# Redesigning a Minibinder for a DUF1638 Domain-Containing Protein

The target is a DUF1638 domain-containing protein from Bacillota.

Target sequence: MKAKVIACYTLADEIQKILPPEIDLELLPYALHREPQKLQFELQQRVDADTQHDTLLFGYGLCSFGVVNLHSERHTLVIPRVHDCISILMGARKIYDVEFAKYPGSIYLSKGWIDQGAEPLAEFKRYSETYGEVNSQWMIDTQYSNYQRVVFIDTGVGNREELTNYSSEVANYIKVDYQEQQGSLRLLEKLIQGDWDEEFVVTPPGRMVMQRNFL

Starting binder, the first template: MDKEEELAEFFFRVFINAKREVRYEAKEDGLSKEELKEELRKAFMEFFEEFKENIDTEEFLKNFDKNVDKEKFLDEALDIFLDVISEYMSF

In silico complex, binder last:
Amino acid sequence: MKAKVIACYTLADEIQKILPPEIDLELLPYALHREPQKLQFELQQRVDADTQHDTLLFGYGLCSFGVVNLHSERHTLVIPRVHDCISILMGARKIYDVEFAKYPGSIYLSKGWIDQGAEPLAEFKRYSETYGEVNSQWMIDTQYSNYQRVVFIDTGVGNREELTNYSSEVANYIKVDYQEQQGSLRLLEKLIQGDWDEEFVVTPPGRMVMQRNFL
Amino acid sequence: MDKEEELAEFFFRVFINAKREVRYEAKEDGLSKEELKEELRKAFMEFFEEFKENIDTEEFLKNFDKNVDKEKFLDEALDIFLDVISEYMSF
Repeated sequence: MKAKVIACYTLADEIQKILPPEIDLELLPYALHREPQKLQFELQQRVDADTQHDTLLFGYGLCSFGVVNLHSERHTLVIPRVHDCISILMGARKIYDVEFAKYPGSIYLSKGWIDQGAEPLAEFKRYSETYGEVNSQWMIDTQYSNYQRVVFIDTGVGNREELTNYSSEVANYIKVDYQEQQGSLRLLEKLIQGDWDEEFVVTPPGRMVMQRNFL
Repeated sequence: MDKEEELAEFFFRVFINAKREVRYEAKEDGLSKEELKEELRKAFMEFFEEFKENIDTEEFLKNFDKNVDKEKFLDEALDIFLDVISEYMSF
């Protein structure tokens, strides 16, 4: 098996911590999660261009259908059977489902989300460059009006004190509760080590990734 | 990300939150699919009026096009907003 991981930058540090040297890695920006057709296009381009591997491992879940219709005549495609990429860092889909049922208005952060600016404080700063601070504050208040908490997912990467201090600052900024939760590399380890059970969608050469595979 | 894409992203995120709310209410009220779509359109047009009331268009004009007046900016923002709704409703 000659494998390559294609993943979102939000998972970069966790993947690099466990990735053996014989497995290649390519990372794509977080912003693609908000453009599912563009995400699908960018992923399919990488599948089509790759001639060096027989197996492509994806650091993505369903991601608003961004992985639907991925296909290759020569690769096995392996994707975690999760709907949201944060489930990967929680270590199981059922853990995310329990958390979402209790707290549907949760903002989850990890080092990777913080690095990618995928949180309200970084968004405010970016919007302010474009729209001015008054408009940007209204936009942020509007985007996050129904959220209850910020949760730092601790996967053991980065400087914990810096990350938890920043995550608490984000929670204070949008005036919600701050919580911390133990994360896990379990799903990423299974992906990389080839332990592909029912927690994965395994698509053989000549077949297509289907939305129903994630039921 | 260019400025139009950022505005489209903002509208999209507001749309997702509003859709969740309207679907919950529609289930309680037993609305048809067509009635649900109409309630969504109504909710979004009401949001766009709120956007117009809360946004300082002078800040936007200096970042979009110095030759665009307030009315033209708001018309372009409405076009972006309607494109987002159309794309999302077709999924």

The structures and effects below are all computed by a structure prediction model, not measured, and may not reflect real binding.

## F47N and F60L

Phe47, on the binder's second helix, lies against the target's Trp138 and Thr142. Phe60, on the third helix, rests on the target's Tyr131. If F47N and F60L go into the binder together, is the complex with the target more or less stable?

Prediction: Less stable. The model settles on no clear contacts for either new residue. Asparagine and leucine are both smaller than phenylalanine, so each probably covers less of its target neighbors. The template stays as it was.

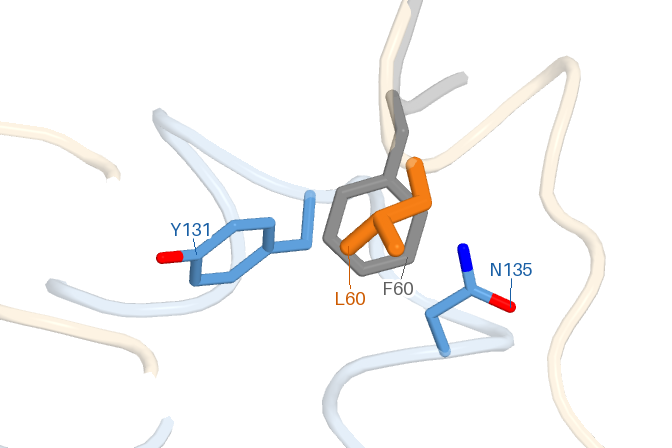
F60L, with the old side chain in gray, the new one in orange and the target's Tyr131 and Asn135 in blue. The close-ups each come from a single predicted structure, whose polar contacts are dashed; some don't hold up in repeat predictions, and the text doesn't count them.

## K3Y and D56Y

Lys3, near the start of helix 1, touches the target's Thr130, and its backbone hydrogen-bonds to Tyr131. Asp56, in a loop, makes a backbone hydrogen bond to Asn135. How does the variant with K3Y and D56Y fare against the target compared with the template?

Prediction: It fares worse. Neither tyrosine is placed with confidence. Both replacements are much bulkier, which may disturb these close backbone contacts, but the pair doesn't show which mutation matters more. The template is unchanged.

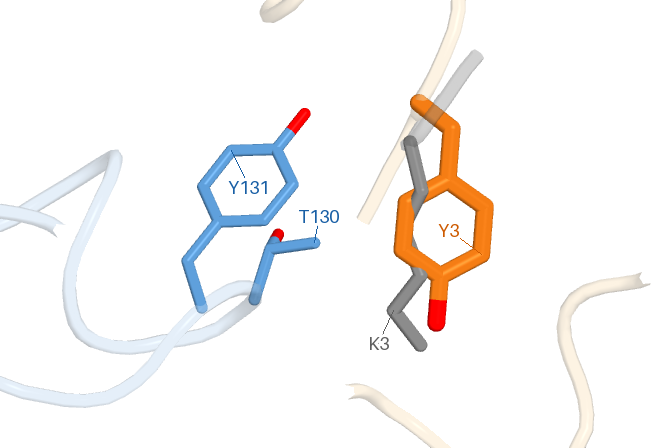
K3Y beside the target's Thr130 and Tyr131.

## I55Q and F60W

Ile55, in the loop after helix 2, sits against the target's Asn135, while Phe60 covers Tyr131. Do I55Q and F60W render the binder less effective at binding the target?

Prediction: Yes, far less effective. The new contacts can't be read reliably. Glutamine swaps a greasy side chain for a polar one, and tryptophan is larger than the ring it replaces, so either could upset the fit. The design is dropped.

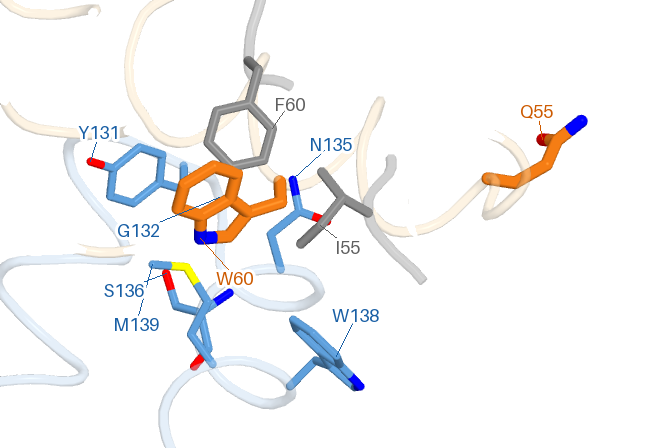
I55Q and F60W, laid onto the earlier design's pose, with the target's Tyr131, Gly132, Asn135, Ser136, Trp138 and Met139.

## K3L and L7A

Lys3 returns, this time with Leu7, one helical turn further along. The backbones of both residues hydrogen-bond to the target's Tyr131, and Lys3 also touches Thr130. With K3L and L7A in place, is the complex more or less stable?

Prediction: Far less stable. The contacts don't explain the size of the drop, since Leu7's listed bond comes from its backbone, which alanine also has. Perhaps the leucine side chain supports the binder's own fold. The template carries on without these mutations.

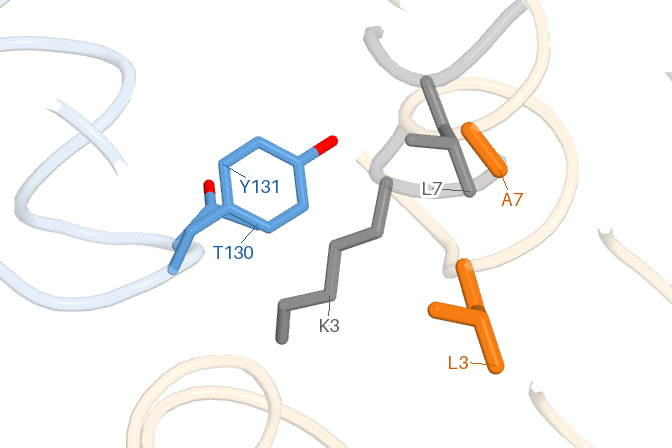
K3L and L7A, laid onto the earlier design's pose, near the target's Thr130 and Tyr131.

## E50R and F51Y

Glu50 and Phe51 are neighbors on helix 2, and both lie against the target's Trp138. How does the variant with E50R and F51Y compare with the template?

Prediction: It fares far worse. No dependable contacts emerge for the new pair. One mutation reverses a charge and the other adds a polar hydroxyl to a greasy ring, and either may suit the surface around Trp138 poorly. Neither is kept.

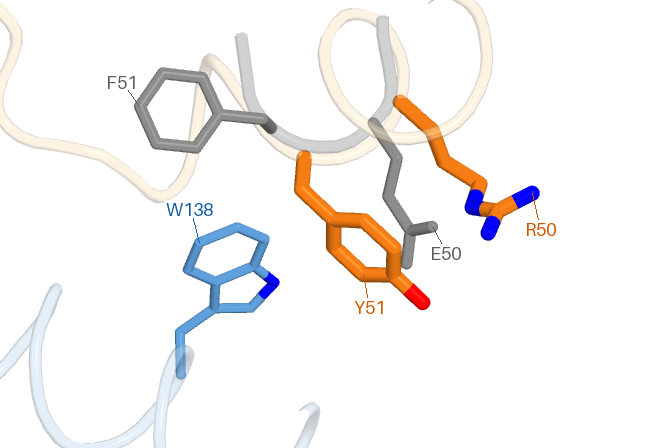
E50R and F51Y facing the target's Trp138.

## I55K and F91R

Ile55 sits against the target's Asn135. Phe91, the binder's last residue, has no steady contact with the target. Do I55K and F91R make the binder less effective?

Prediction: Yes, far less effective. With nothing steady to lose at Phe91, the more likely culprit is the charged lysine replacing greasy Ile55, though the pair can't prove it. The template remains in place.

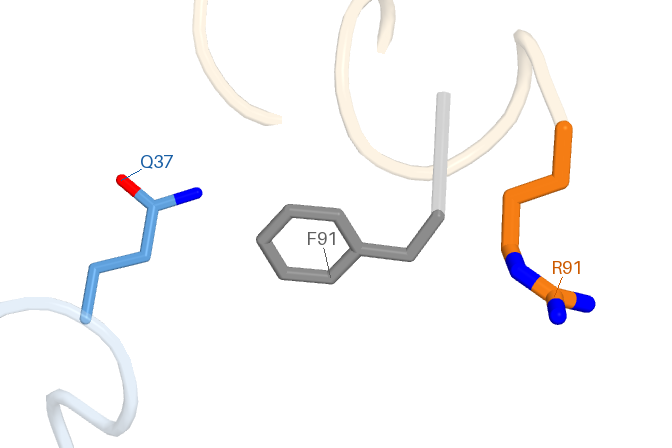
F91R, laid onto the earlier design's pose, with the target's Gln37.

## R13E and I55S

Arg13, midway along helix 1, forms a salt bridge with the target's Glu123, hydrogen-bonds to Tyr144 and touches Gln143, despite having the like-charged Arg34 nearby. Ile55 again lies against Asn135. If R13E and I55S go in, does the complex gain or lose stability?

Prediction: It becomes far less stable. R13E puts a negative charge where the target already has Glu123, so attraction probably turns into repulsion. I55S also trades a greasy side chain for a small polar one. Both are discarded.

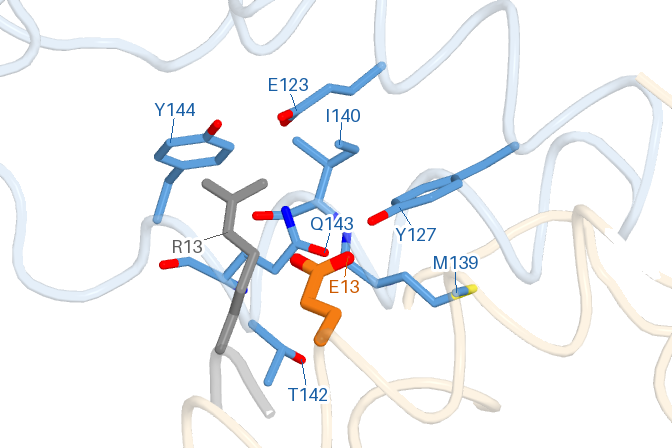
R13E, laid onto the earlier design's pose, with the target's Glu123, Tyr127, Met139, Ile140, Thr142, Gln143 and Tyr144.

## K3S and F91L

Lys3 touches the target's Thr130 and bonds through its backbone to Tyr131, while Phe91 has no steady partner. How does the variant with K3S and F91L fare against the template?

Prediction: It fares about equally. Ser3 keeps the backbone bond to Tyr131 but loses the Thr130 contact. Leu91 now touches the target's Phe65 and makes a backbone hydrogen bond to Gln211, and the binder's Glu87 reaches Gln37. These small gains and losses may simply cancel. The mutations are not carried forward.

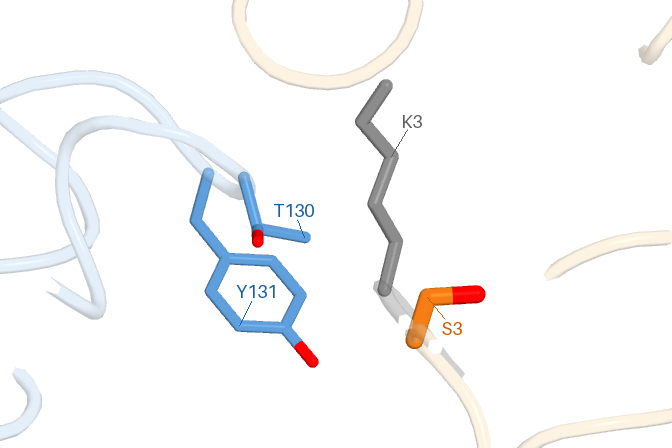
K3S beside the target's Thr130 and Tyr131.

## V14E and F47L

Val14, on helix 1, only grazes the target's Thr142. Phe47 covers Trp138 and Thr142. Do V14E and F47L weaken the binder?

Prediction: Yes, it is less effective. The model gives no firm view of the new contacts. Leucine keeps the greasy character of Phe47 but is smaller and lacks the flat ring, so it probably covers Trp138 less well. The contribution of V14E can't be separated. The template stands.

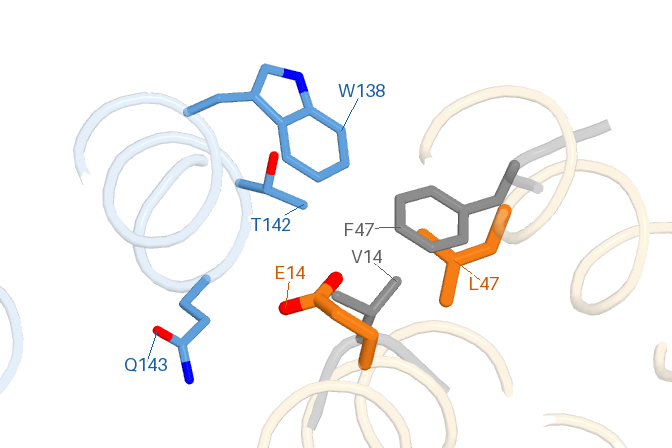
V14E and F47L, with the target's Trp138, Thr142 and Gln143.

## E6D and L7Y

Glu6, on helix 1, hydrogen-bonds to the target's Thr130 and touches Tyr131. Leu7 bonds to Tyr131 through its backbone. With E6D and L7Y, is the complex more or less stable?

Prediction: Less stable. Aspartate keeps the negative charge on a shorter side chain, so it may not reach Thr130 as well. Tyrosine is also a much bulkier occupant of position 7, and the two effects can't be told apart. The template is kept.

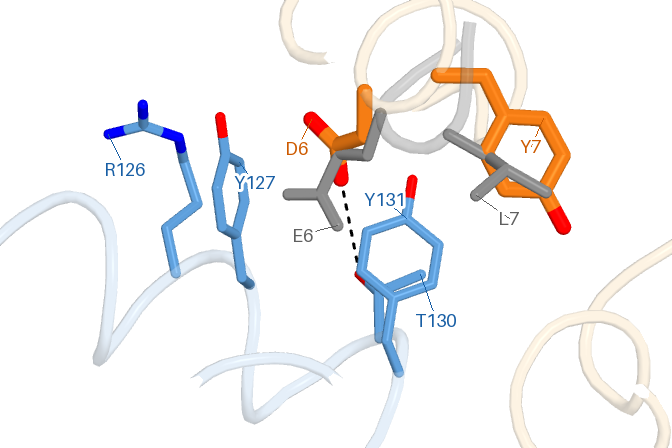
E6D and L7Y, with the target's Arg126, Tyr127, Thr130 and Tyr131.

## E6Y and F51I

Glu6 holds Thr130 and Tyr131 as before, and Phe51 lies against Trp138. How does the variant with E6Y and F51I fare?

Prediction: It fares far worse than the template. E6Y removes the negative charge, and F51I removes an aromatic ring next to the target's tryptophan. Either loss could plausibly hurt, and the uncertain pose doesn't say which dominates. Both mutations are rejected.

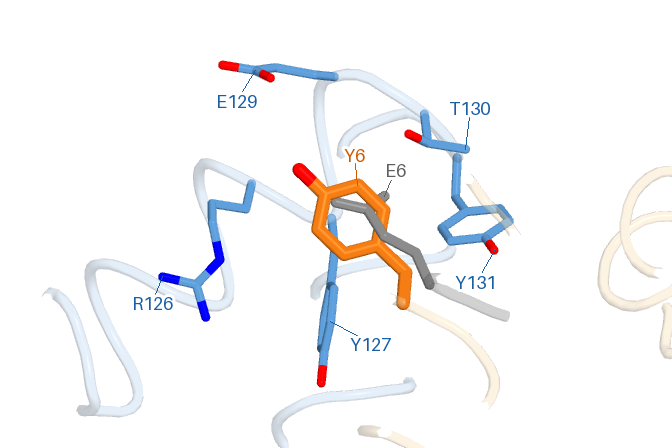
E6Y, with the target's Arg126, Tyr127, Glu129, Thr130 and Tyr131.

## L7Q and D56L

Leu7 and Asp56 both meet the target through backbone hydrogen bonds, to Tyr131 and Asn135 respectively. Do L7Q and D56L render the binder less effective?

Prediction: Yes, less effective. Since the listed bonds are made by the backbone, the contacts alone don't explain why these side chains matter. The template is unchanged.

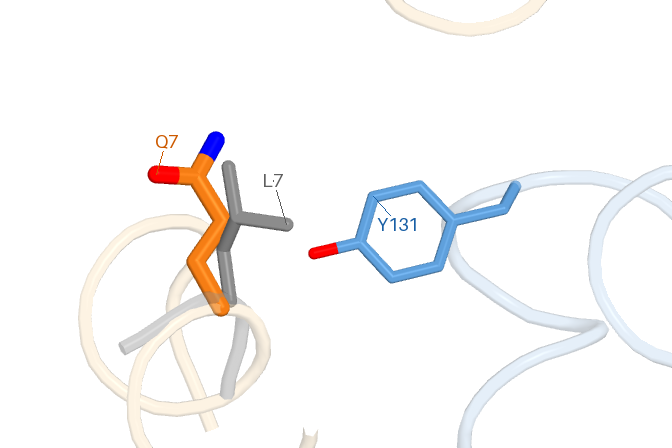
L7Q near the target's Tyr131.

## N17G and F60P

Asn17, further along helix 1, uses its side chain to hydrogen-bond to the backbone of the target's Gln143. Phe60 covers Tyr131. If N17G and F60P are introduced, is the complex more or less stable?

Prediction: Less stable. Glycine has no side chain with which to make the Gln143 bond, and proline gives up the aromatic ring facing Tyr131. Either may contribute. Neither mutation is retained.

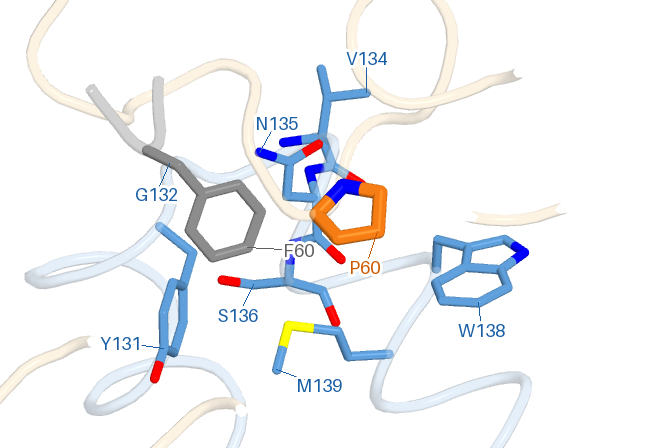
F60P, laid onto the earlier design's pose, with the target's Tyr131, Gly132, Val134, Asn135, Ser136, Trp138 and Met139.

## F10Y and F12W

Phe10, on helix 1, touches the target's Trp138, Met139 and Thr142. Phe12 has only a marginal contact with Arg34. How does the variant with F10Y and F12W compare with the template?

Prediction: It fares better, and both mutations enter the template. Tyr10 hydrogen-bonds to the backbone of Met139 and touches Tyr127, Met139 and Gln143. Trp12 now lies against Pro36. Elsewhere, the binder's Glu6 bonds to Tyr131, Asn17 meets Tyr147 and Tyr24 meets Pro104. The likely gain is a polar group on one ring and a larger surface on the other, though their shares are unknown.

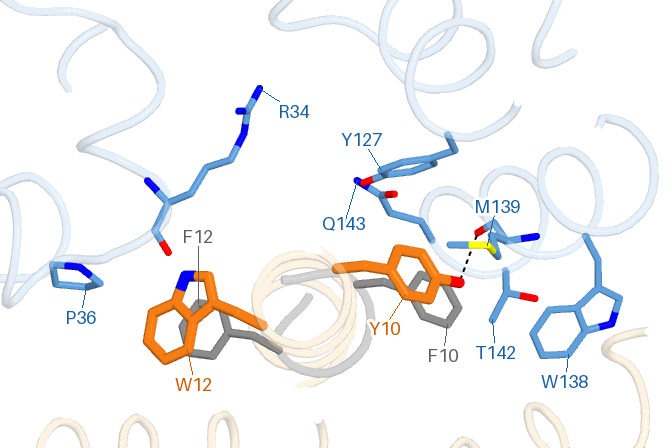
F10Y and F12W, with the target's Arg34, Pro36, Tyr127, Trp138, Met139, Thr142 and Gln143.

## F51Y and E59K

In the new template, Phe51 touches the target's Trp138 and Met139. Glu59, on helix 3, lightly brushes the stretch from Thr130 to Asn135. Do F51Y and E59K make the binder less effective?

Prediction: Yes, far less effective. A hydroxyl on Phe51 may again sit badly against a largely greasy patch. The faint contacts of Glu59 give no clear reason for E59K to hurt, so its part stays open. The template keeps Phe51 and Glu59.

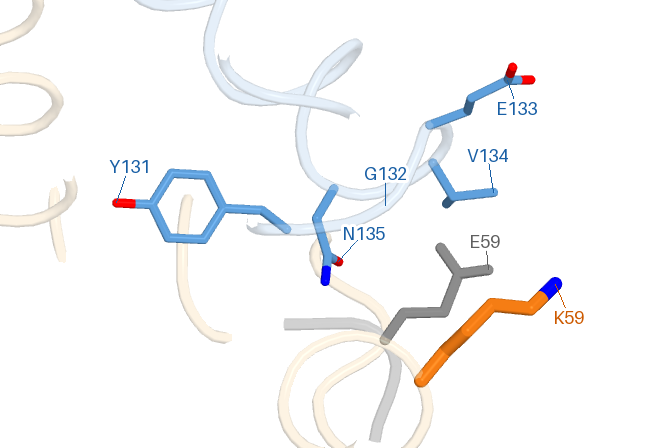
E59K, laid onto the earlier design's pose, with the target's Tyr131, Gly132, Glu133, Val134 and Asn135.

## K3P and I16W

Lys3 now touches the target's Thr130, and Ile16, on helix 1, has no steady contact. With K3P and I16W, is the complex more or less stable?

Prediction: Far more stable, and both mutations join the template. Trp16 hydrogen-bonds to Ser64 and to the backbone of Arg34, and it covers Pro36, Ser64 and Phe65. Pro3 makes a backbone hydrogen bond to Tyr131. Trp12 adds Glu35, Phe64 reaches Tyr131 and Tyr88 reaches Pro36, while Glu6 loses its bond to Tyr131. The large new aromatic surface at position 16 is the likeliest source of the gain, but K3P isn't tested alone.

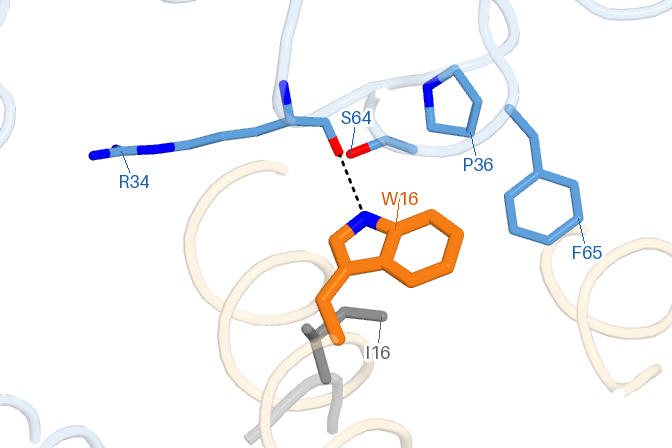
I16W, with the target's Arg34, Pro36, Ser64 and Phe65.

## E9S and R13Q

Glu9, on helix 1, forms a salt bridge with the target's Arg34. Arg13 forms one with Glu123, hydrogen-bonds to Tyr144 and touches Arg34 and Gln143. How does the variant with E9S and R13Q fare?

Prediction: It fares far worse, so the template keeps Glu9 and Arg13. Ser9 still touches Arg34 and bonds to its backbone, and Gln13 touches Arg34 and bonds to Tyr127. Nearby, Trp12 trades Glu35 for Ser64 and Phe65, Met1 gains Glu35, Glu6 loses Tyr127 and Trp16 loses Pro36. The probable reason is that two uncharged side chains replace two salt bridges.

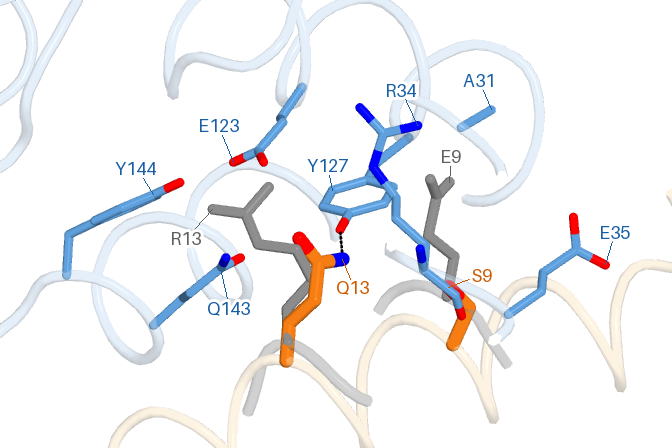
E9S and R13Q, with the target's Ala31, Arg34, Glu35, Glu123, Tyr127, Gln143 and Tyr144.

## The best design

The best predicted design carries K3P, F10Y, F12W and I16W, and is predicted to be far better than the starting binder.

Final binder sequence: MDPEEELAEYFWRVFWNAKREVRYEAKEDGLSKEELKEELRKAFMEFFEEFKENIDTEEFLKNFDKNVDKEKFLDEALDIFLDVISEYMSF

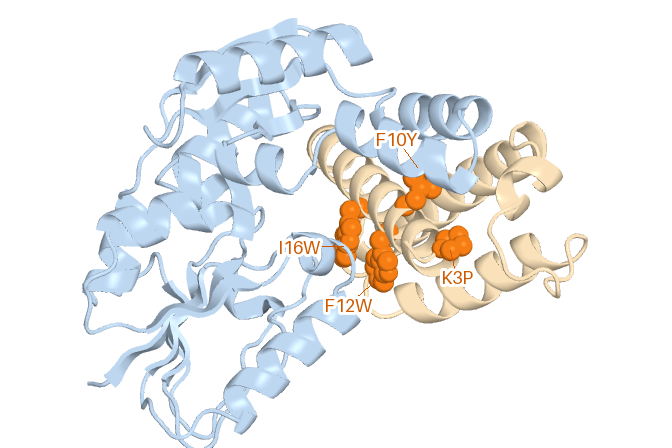
The whole final complex, with the target in pale blue, the binder in pale orange and the side chains that differ from the start as orange spheres.

## What this target wants from a binder

The predictions favor a first helix that mixes broad aromatics with well-placed charges. Large rings at 12 and 16 suit the target's Pro36 region, with Trp16 also reaching Ser64 and Phe65, and a tyrosine at 10 suits Met139. Glu9 and Arg13 are best kept, to pair with Arg34 and Glu123. Glu6 and Asn17 also look worth keeping for their polar contacts, though each was changed only alongside another residue.

On the second helix, Phe47 and Phe51 appear to suit Trp138: smaller or more polar replacements accompany every loss there. Phe60 looks equally particular, since leucine, tryptophan and proline all appear in weaker designs. Ile55 seems to need a greasy side chain, as every polar or charged swap comes with a large predicted loss.

Position 3 is more tolerant: serine is roughly neutral and proline belongs to the best design, while tyrosine and leucine appear only in losing pairs. Leu7 is best left alone, although its contacts don't say why. Because every design changes two residues at once, these lessons describe likely preferences, and single mutations would be needed to confirm them.